Side-chain changes in a minibinder against a Methanomethylovorans protein

The target was the polymerase/histidinol phosphatase N-terminal domain-containing protein from Methanomethylovorans.

Target sequence: MHTIYSDGDLHPSELVTKARDIGLKAISVTDHDTVDGLGSVEHECKKMGLQFIPGIEFTTNFDPLGIEVHVLGYGFDKDDPYLQKKLEIAKKRAWKYADEMVDLLSSHGWLVDYSRLESAKGIITKHDIALAVVNRDMSTYEFHDLWLTEKSKYFIDVEKFQIEEAIDIIHKAGGKAVGAHLIRTLDQYNSLPLLADVVDHFVKCGMDGFEVFYGKSNWQQVKSMLELCRTYGLIMTGGSDYHGPGRIGRCPLGSYNVHNFKHDEEKLLKMLSGSPIPASGSIV

Starting minibinder sequence: GPFSEEFTQRVMAKVEEGLEKEEDRFFAAAFLLSFIEYAEEDFTAEAFMAFAEEVLRDIREILAEEEQ

In silico complex, binder last:
Amino acid sequence: MHTIYSDGDLHPSELVTKARDIGLKAISVTDHDTVDGLGSVEHECKKMGLQFIPGIEFTTNFDPLGIEVHVLGYGFDKDDPYLQKKLEIAKKRAWKYADEMVDLLSSHGWLVDYSRLESAKGIITKHDIALAVVNRDMSTYEFHDLWLTEKSKYFIDVEKFQIEEAIDIIHKAGGKAVGAHLIRTLDQYNSLPLLADVVDHFVKCGMDGFEVFYGKSNWQQVKSMLELCRTYGLIMTGGSDYHGPGRIGRCPLGSYNVHNFKHDEEKLLKMLSGSPIPASGSIV
Amino acid sequence: GPFSEEFTQRVMAKVEEGLEKEEDRFFAAAFLLSFIEYAEEDFTAEAFMAFAEEVLRDIREILAEEEQ
């Protein structure tokens, strides 16, 4: 699940209230490249009697394919000094990128309202930059696609952790690393035939598991990932990429654990066990 | 429609019948109920139940290898 501390629509209290109202017993919040919202989420979970699992979604480079890959972290110590040091580096990288992009946009006649950037919660995102352009004559999605993505000739690449480093950060903080929506990512980069090789590489880097299903999942793709996770003895997770109210009926499980078939992970499974994910709030 | 409470209970009964381990049932239930949310309008209750049976068979085959 994502909050306003990255690219989600909801404040932590709103998110936890909706999770309770749906009947969830545990939640994890996986904001992009920040844990700044987790303190508030933990507080609201204790207040409402929900179990809380610390989460993060790292944006990483996978250099062998030249693609962006996301790595989920679960069950880590959010206050770990090494994690906090690395996340401060990510914040500085985001601000350096924002300053460079604002200079570029300004040189092309765009007007950026810095007060909107300074008011952003957590980490500055490309979405925050698009929202801050006050003379925008197009949607934020159109602006993002034309100016901020790698398809733009004005693209500035944000310095990112490598996948090995993200896994190391998560592990040193005592967490588990899970590859996010890998099949969807590889498909978007026309690299889906490389799935087995990529999984093997990530396992050698210390990846603990993968998301097996998420939102609009094709069963043949889910089955392929399920088979790979069983072959390597990996944690399997599932869930929705929840960002706001328009997606609440899609199982907001940003860290819905599909079980590691080793005993060590059974505790996390028990934290998430209970009612099935409600599709409309009436499903057990 | 395919999202009725009665239909959902039928799906859950199939999951319980088709799988022995509670964790496997939980995974299957989570996937199938999530898939109902994304089901297209041309997906009949009969077609979904046939799909659910296919999913349960595949999960059994994959997880049965673990027991041996």

All structures and effects described here came from computation, and none was measured in an experiment.

The first variant carried F35Q, in helix 2 of the binder, and was a far better predicted binder than the start. The phenylalanine had only grazed target S217. Glutamine rested against that residue and hydrogen-bonded to the backbone of target G215 and S217, while binder F27 gained contact with target W219 as the binder repositioned. An amide probably suited the exposed backbone of this loop better than a nonpolar ring did. This variant became the working design.

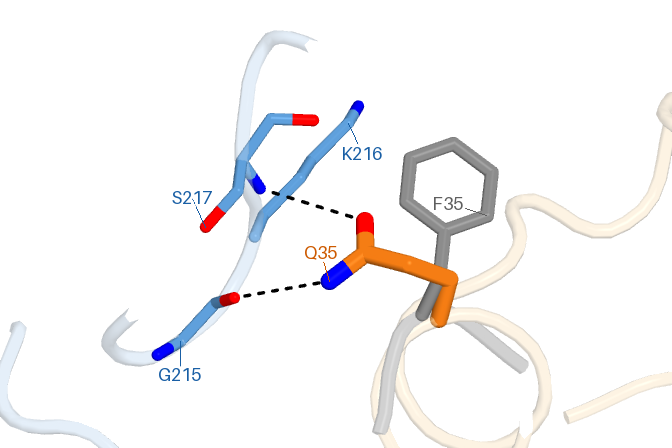
F35Q near target G215, K216 and S217, with the old binder laid onto the new pose, the old side chain in gray, the new one in orange and target residues in blue. Only one of the repeated predictions is pictured each time, with dashes for its possible hydrogen bonds; the description keeps to bonds found in a majority of the models.

F26Y, also in helix 2, was predicted to be tolerated, with no gain, and was not kept. Phenylalanine had lain against target I277, whereas tyrosine met target L268. One hydrophobic partner replaced another, and the added hydroxyl brought no evident benefit.

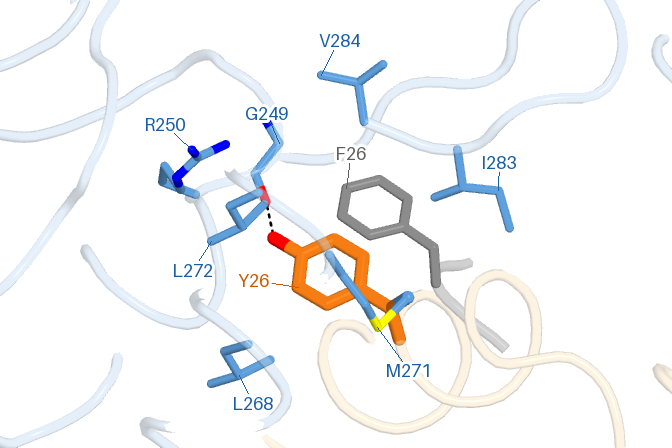
F26Y with nearby target residues, including L268, M271 and L272.

In helix 1, E16D left predicted binding essentially unchanged. Neither acid made a lasting contact with the target, which may explain why side-chain length mattered little. Binder F27 lost its contact with target W219 at no apparent cost. The working design retained E16.

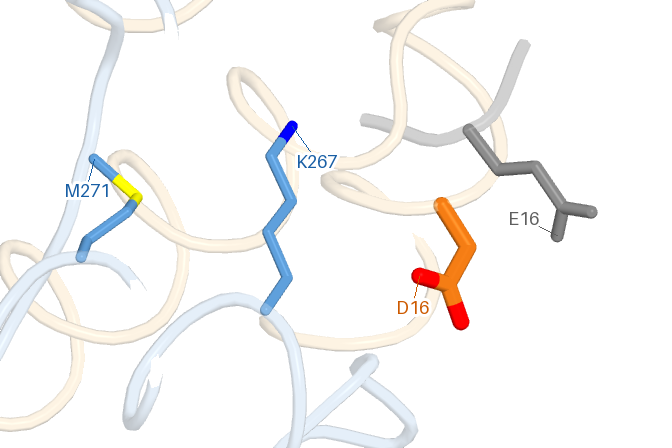
E16D shown with target K267 and M271.

The change S34P placed a proline in helix 2 and was predicted to be neutral. Serine had brushed target F213, and proline instead leaned on target L268. Binder F31 and I62 gained contacts with target S217 and K223, respectively. However, binder Q35 lost its hydrogen bond to target G215 and its packing against S217, and binder D24 lost a salt bridge to target R230. Gains and losses may have cancelled, and the serine stayed.

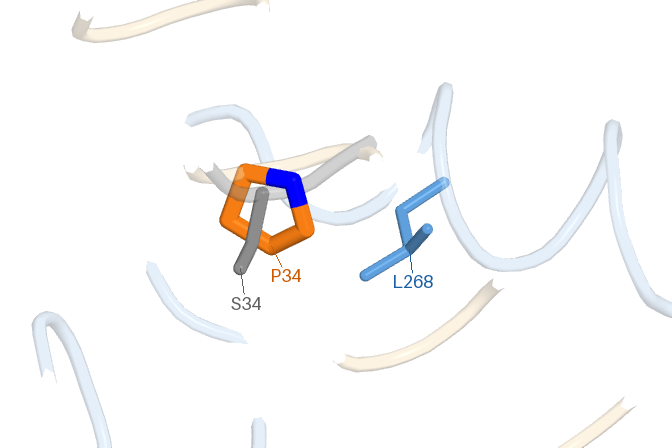
S34P beside target L268, with the old binder superimposed on the new pose.

With I62H, in helix 3, the design became a poorer predicted binder. Isoleucine had sat against L226 and E227 on a target helix, but histidine lay against target W219. In the altered arrangement, binder F27 exchanged target V212 for K223, binder F31 exchanged target F213 for S217 and N218, and the salt bridge from binder D24 to target R230 broke. A flat, polar ring seemed a poor substitute for the aliphatic chain, drawing other residues off their hydrophobic partners. The change was dropped.

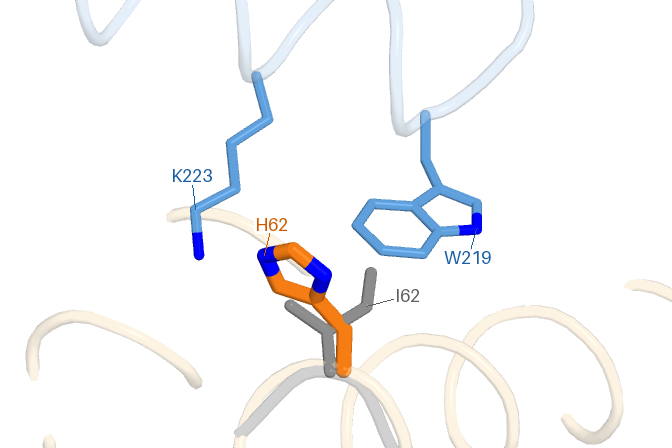
I62H with target W219 and K223, the old binder overlaid on the new pose.

At the same position, I62V was predicted to be tolerated, performing about as well as the working design. Valine kept the contact with target E227 but no longer reached L226, and binder E66 lost its salt bridge to target R230. A slightly smaller branched hydrophobic residue apparently sufficed, and neither lost contact appeared essential. Isoleucine remained in place.

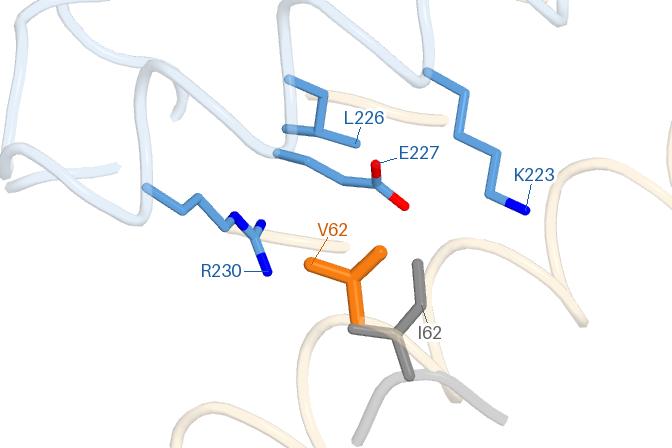
I62V among target K223, L226, E227 and R230.

Back in helix 2, Q35R was predicted to be damaging and was not adopted. Arginine preserved the hydrogen bond to the backbone of target S217, but gave up the bond to G215 and the packing against S217. The longer, charged side chain probably fitted this loop less well than the neutral amide.

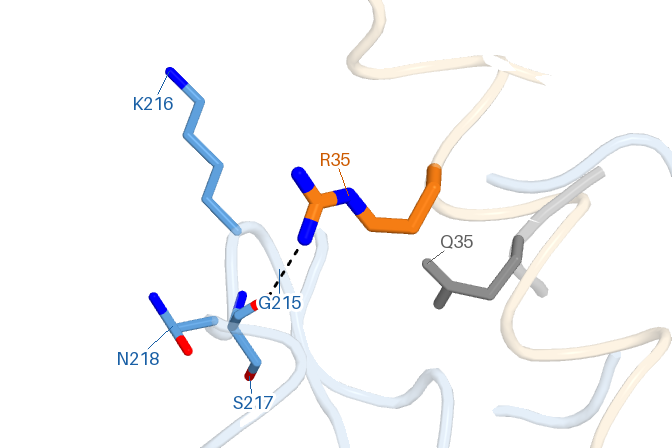
Q35R beside target G215, K216, S217 and N218.

The helix 2 variant Y38L was neither a better nor a poorer predicted binder. Leucine covered target G215 and K216 as tyrosine had, although binder Q35 no longer nestled against target S217. This suggested that position 38 could do its job without a ring or a hydroxyl. The tyrosine was retained.

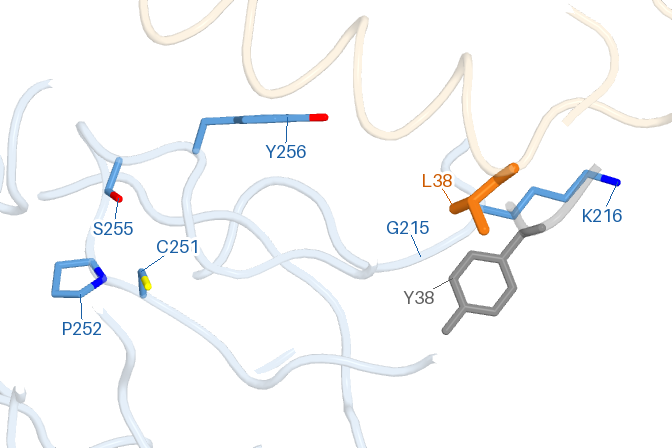
Y38L with surrounding target residues, including G215, K216, P252 and Y256.

E65K reversed a charge in helix 3 and was predicted to be advantageous. The glutamate had placed its negative charge close to that of target E227. Lysine formed no persistent contact in this variant's model, so relief of repulsion was the likeliest source of the gain. The change joined F35Q in the working design.

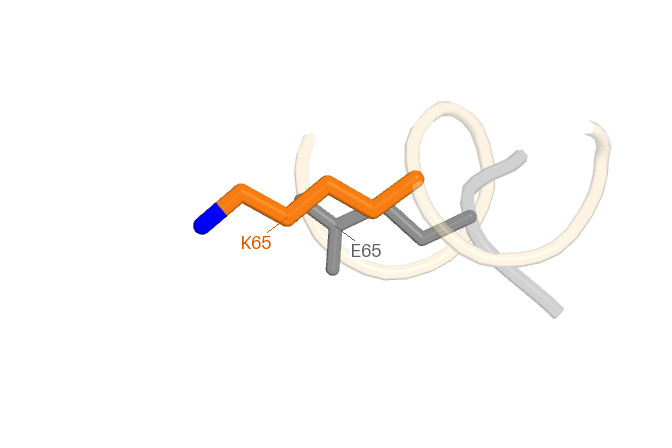
E65K, with no target residue close enough to be drawn.

Next, E5M in helix 1 made no appreciable difference to predicted binding. Glutamate had skimmed target K262 and H263, and methionine found no regular partner, although binder F26 picked up a contact with target H263. The position seemed too peripheral for a hydrophobic side chain to help, and the change was set aside.

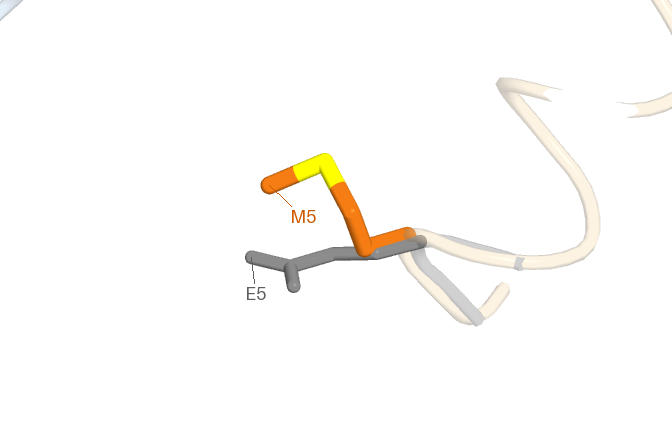
E5M, with the old binder laid onto the new pose and no target residue near enough to show.

The variant with E66L, near the end of helix 3, was a better predicted binder. Glutamate had both lain against target R230 and formed a salt bridge with it. Leucine kept the packing, while binder E23 came into contact with R230 and formed a salt bridge of its own. Binder I62 also gained contact with target K223. Arginine offers a hydrocarbon stem as well as a charged tip, and it may have been better served by leucine alongside it and an acid from helix 2. E66L was carried forward into the working design.

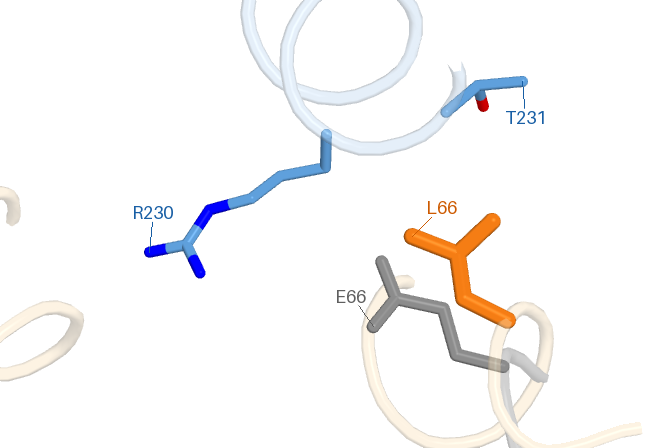
E66L next to target R230 and T231.

Truncating the helix 3 isoleucine with I62A was predicted to be damaging. Isoleucine had spanned target K223, L226 and E227, of which alanine reached only E227. Binder L66 came away from target R230, and binder K65 lost a salt bridge to target E227 that had by then appeared in the working design. A new contact between binder F26 and target F261 did not compensate. Taken with histidine and valine, this suggested a need for an aliphatic side chain larger than a methyl group, and I62 was kept.

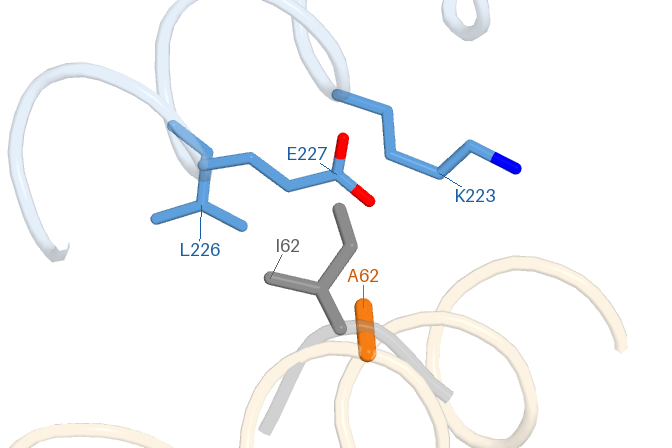
I62A with target K223, L226 and E227.

E22A, early in helix 2, was predicted to be tolerated but offered no advantage, so it was not taken up. A glancing contact with target L269 gave way to an equally faint one with target E265, and binder E23 lost its packing against target R230. Position 22 appeared to contribute little with either residue.

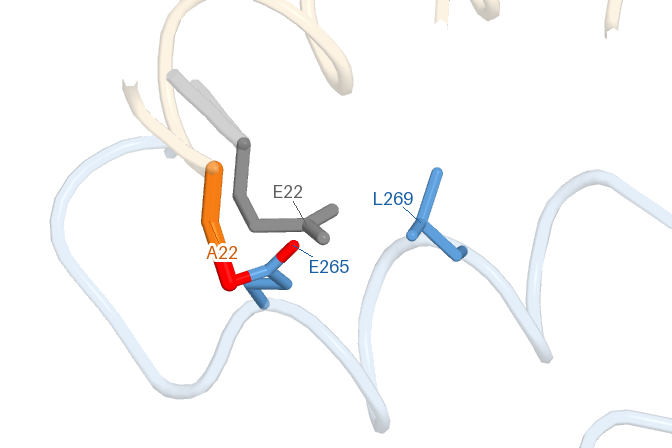
E22A near target E265 and L269.

In helix 3, F51D produced a poorer predicted binder and was discarded. The phenylalanine had rested on target W219, whereas aspartate held no consistent contact with the target. A short, charged side chain presumably could not replace the nonpolar cover given to the tryptophan ring, and it may also have disturbed the binder's own helix packing.

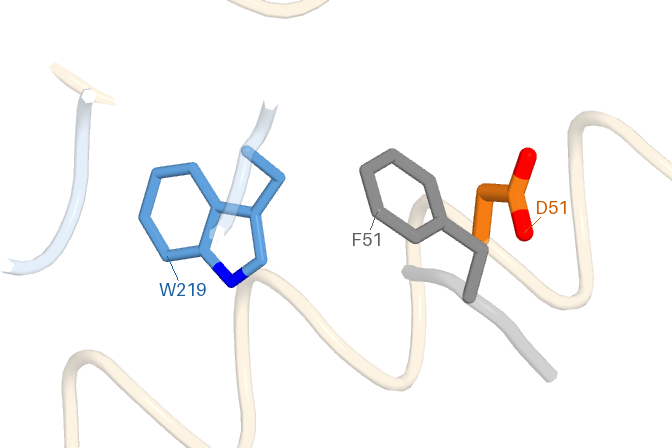
F51D beside target W219.

The helix 2 change F26T was predicted to be neutral. In the working design, phenylalanine now lay against target E265 and L268, while threonine made only marginal contact with target M271. Together with the tyrosine variant, this implied that the ring's variable contacts added little. The working design kept F26.

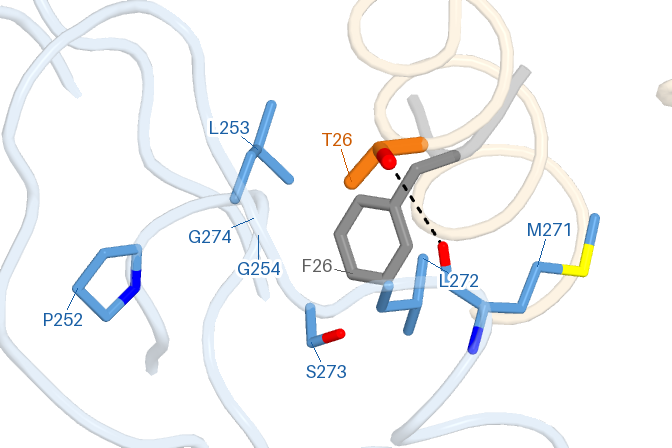
F26T with neighbouring target residues, including L253, M271 and L272.

Further along helix 2, E37L was predicted to be damaging and was left out. Glutamate had been at the fringe of target D241 and H243, and leucine settled against target L268 as the binder moved. The new hydrophobic contact may have favored a less suitable placement, but the contacts alone did not explain the loss.

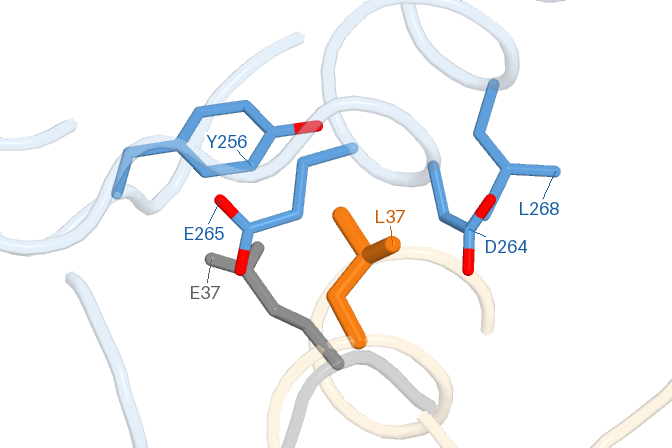
E37L with target Y256, D264, E265 and L268, the old binder superimposed on the new pose.

At that position, E37N was predicted to be tolerated, about level with the working design, and was not retained. Asparagine traded the light contacts with target D241 and H243 for a similarly light one with target N257. Set beside the leucine result, this suggested that polarity mattered more here than negative charge.

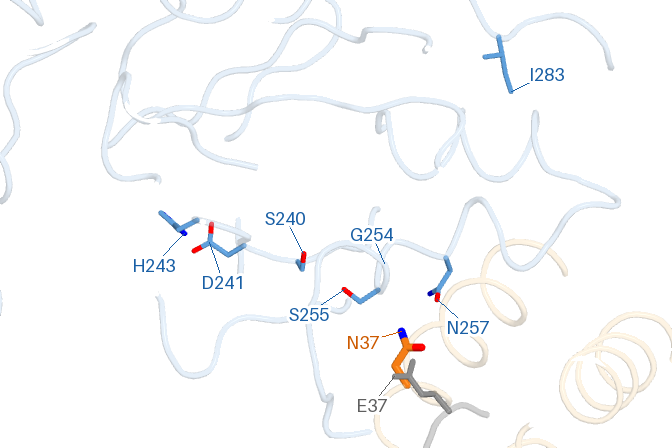
E37N amid target residues including S240, D241, H243 and N257.

The best design overall combined F35Q, E65K and E66L. It was a far better predicted binder than the start, and its interface was modelled with confidence.

Final sequence: GPFSEEFTQRVMAKVEEGLEKEEDRFFAAAFLLSQIEYAEEDFTAEAFMAFAEEVLRDIREILAKLEQ

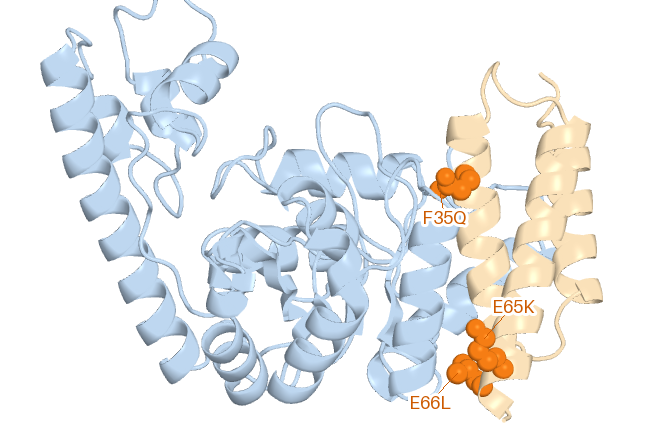
The whole final complex, with the target in pale blue, the binder in pale orange and the side chains that differ from the start as orange spheres.

The predictions favored a binder that met this target with a hydrophobic face on helices 2 and 3. Binder F27, F31, F51, V55 and I59 surrounded target W219, with F27 and F31 extending to target F213. Binder D58 hydrogen-bonded to that tryptophan and paired with target K223. Of these binder positions only 51 was varied, and there phenylalanine was preferred to aspartate. Beside this patch, binder position 62 was best filled by isoleucine or valine.

Around that core, the predictions favored glutamine at binder position 35 to bond with the backbone of target G215 and S217, and tyrosine or leucine at 38 to cover the same loop. They preferred lysine at 65, near target E227, and leucine at 66 against target R230, whose charge was met by binder E23 and D24. Binder positions 5, 16, 22, 26 and 34 were indifferent to the changes tried, while 37 appeared to need a polar residue. The choices to avoid, by these predictions, were phenylalanine or arginine at 35, leucine at 37, aspartate at 51, histidine or alanine at 62, and glutamate at 65 or 66.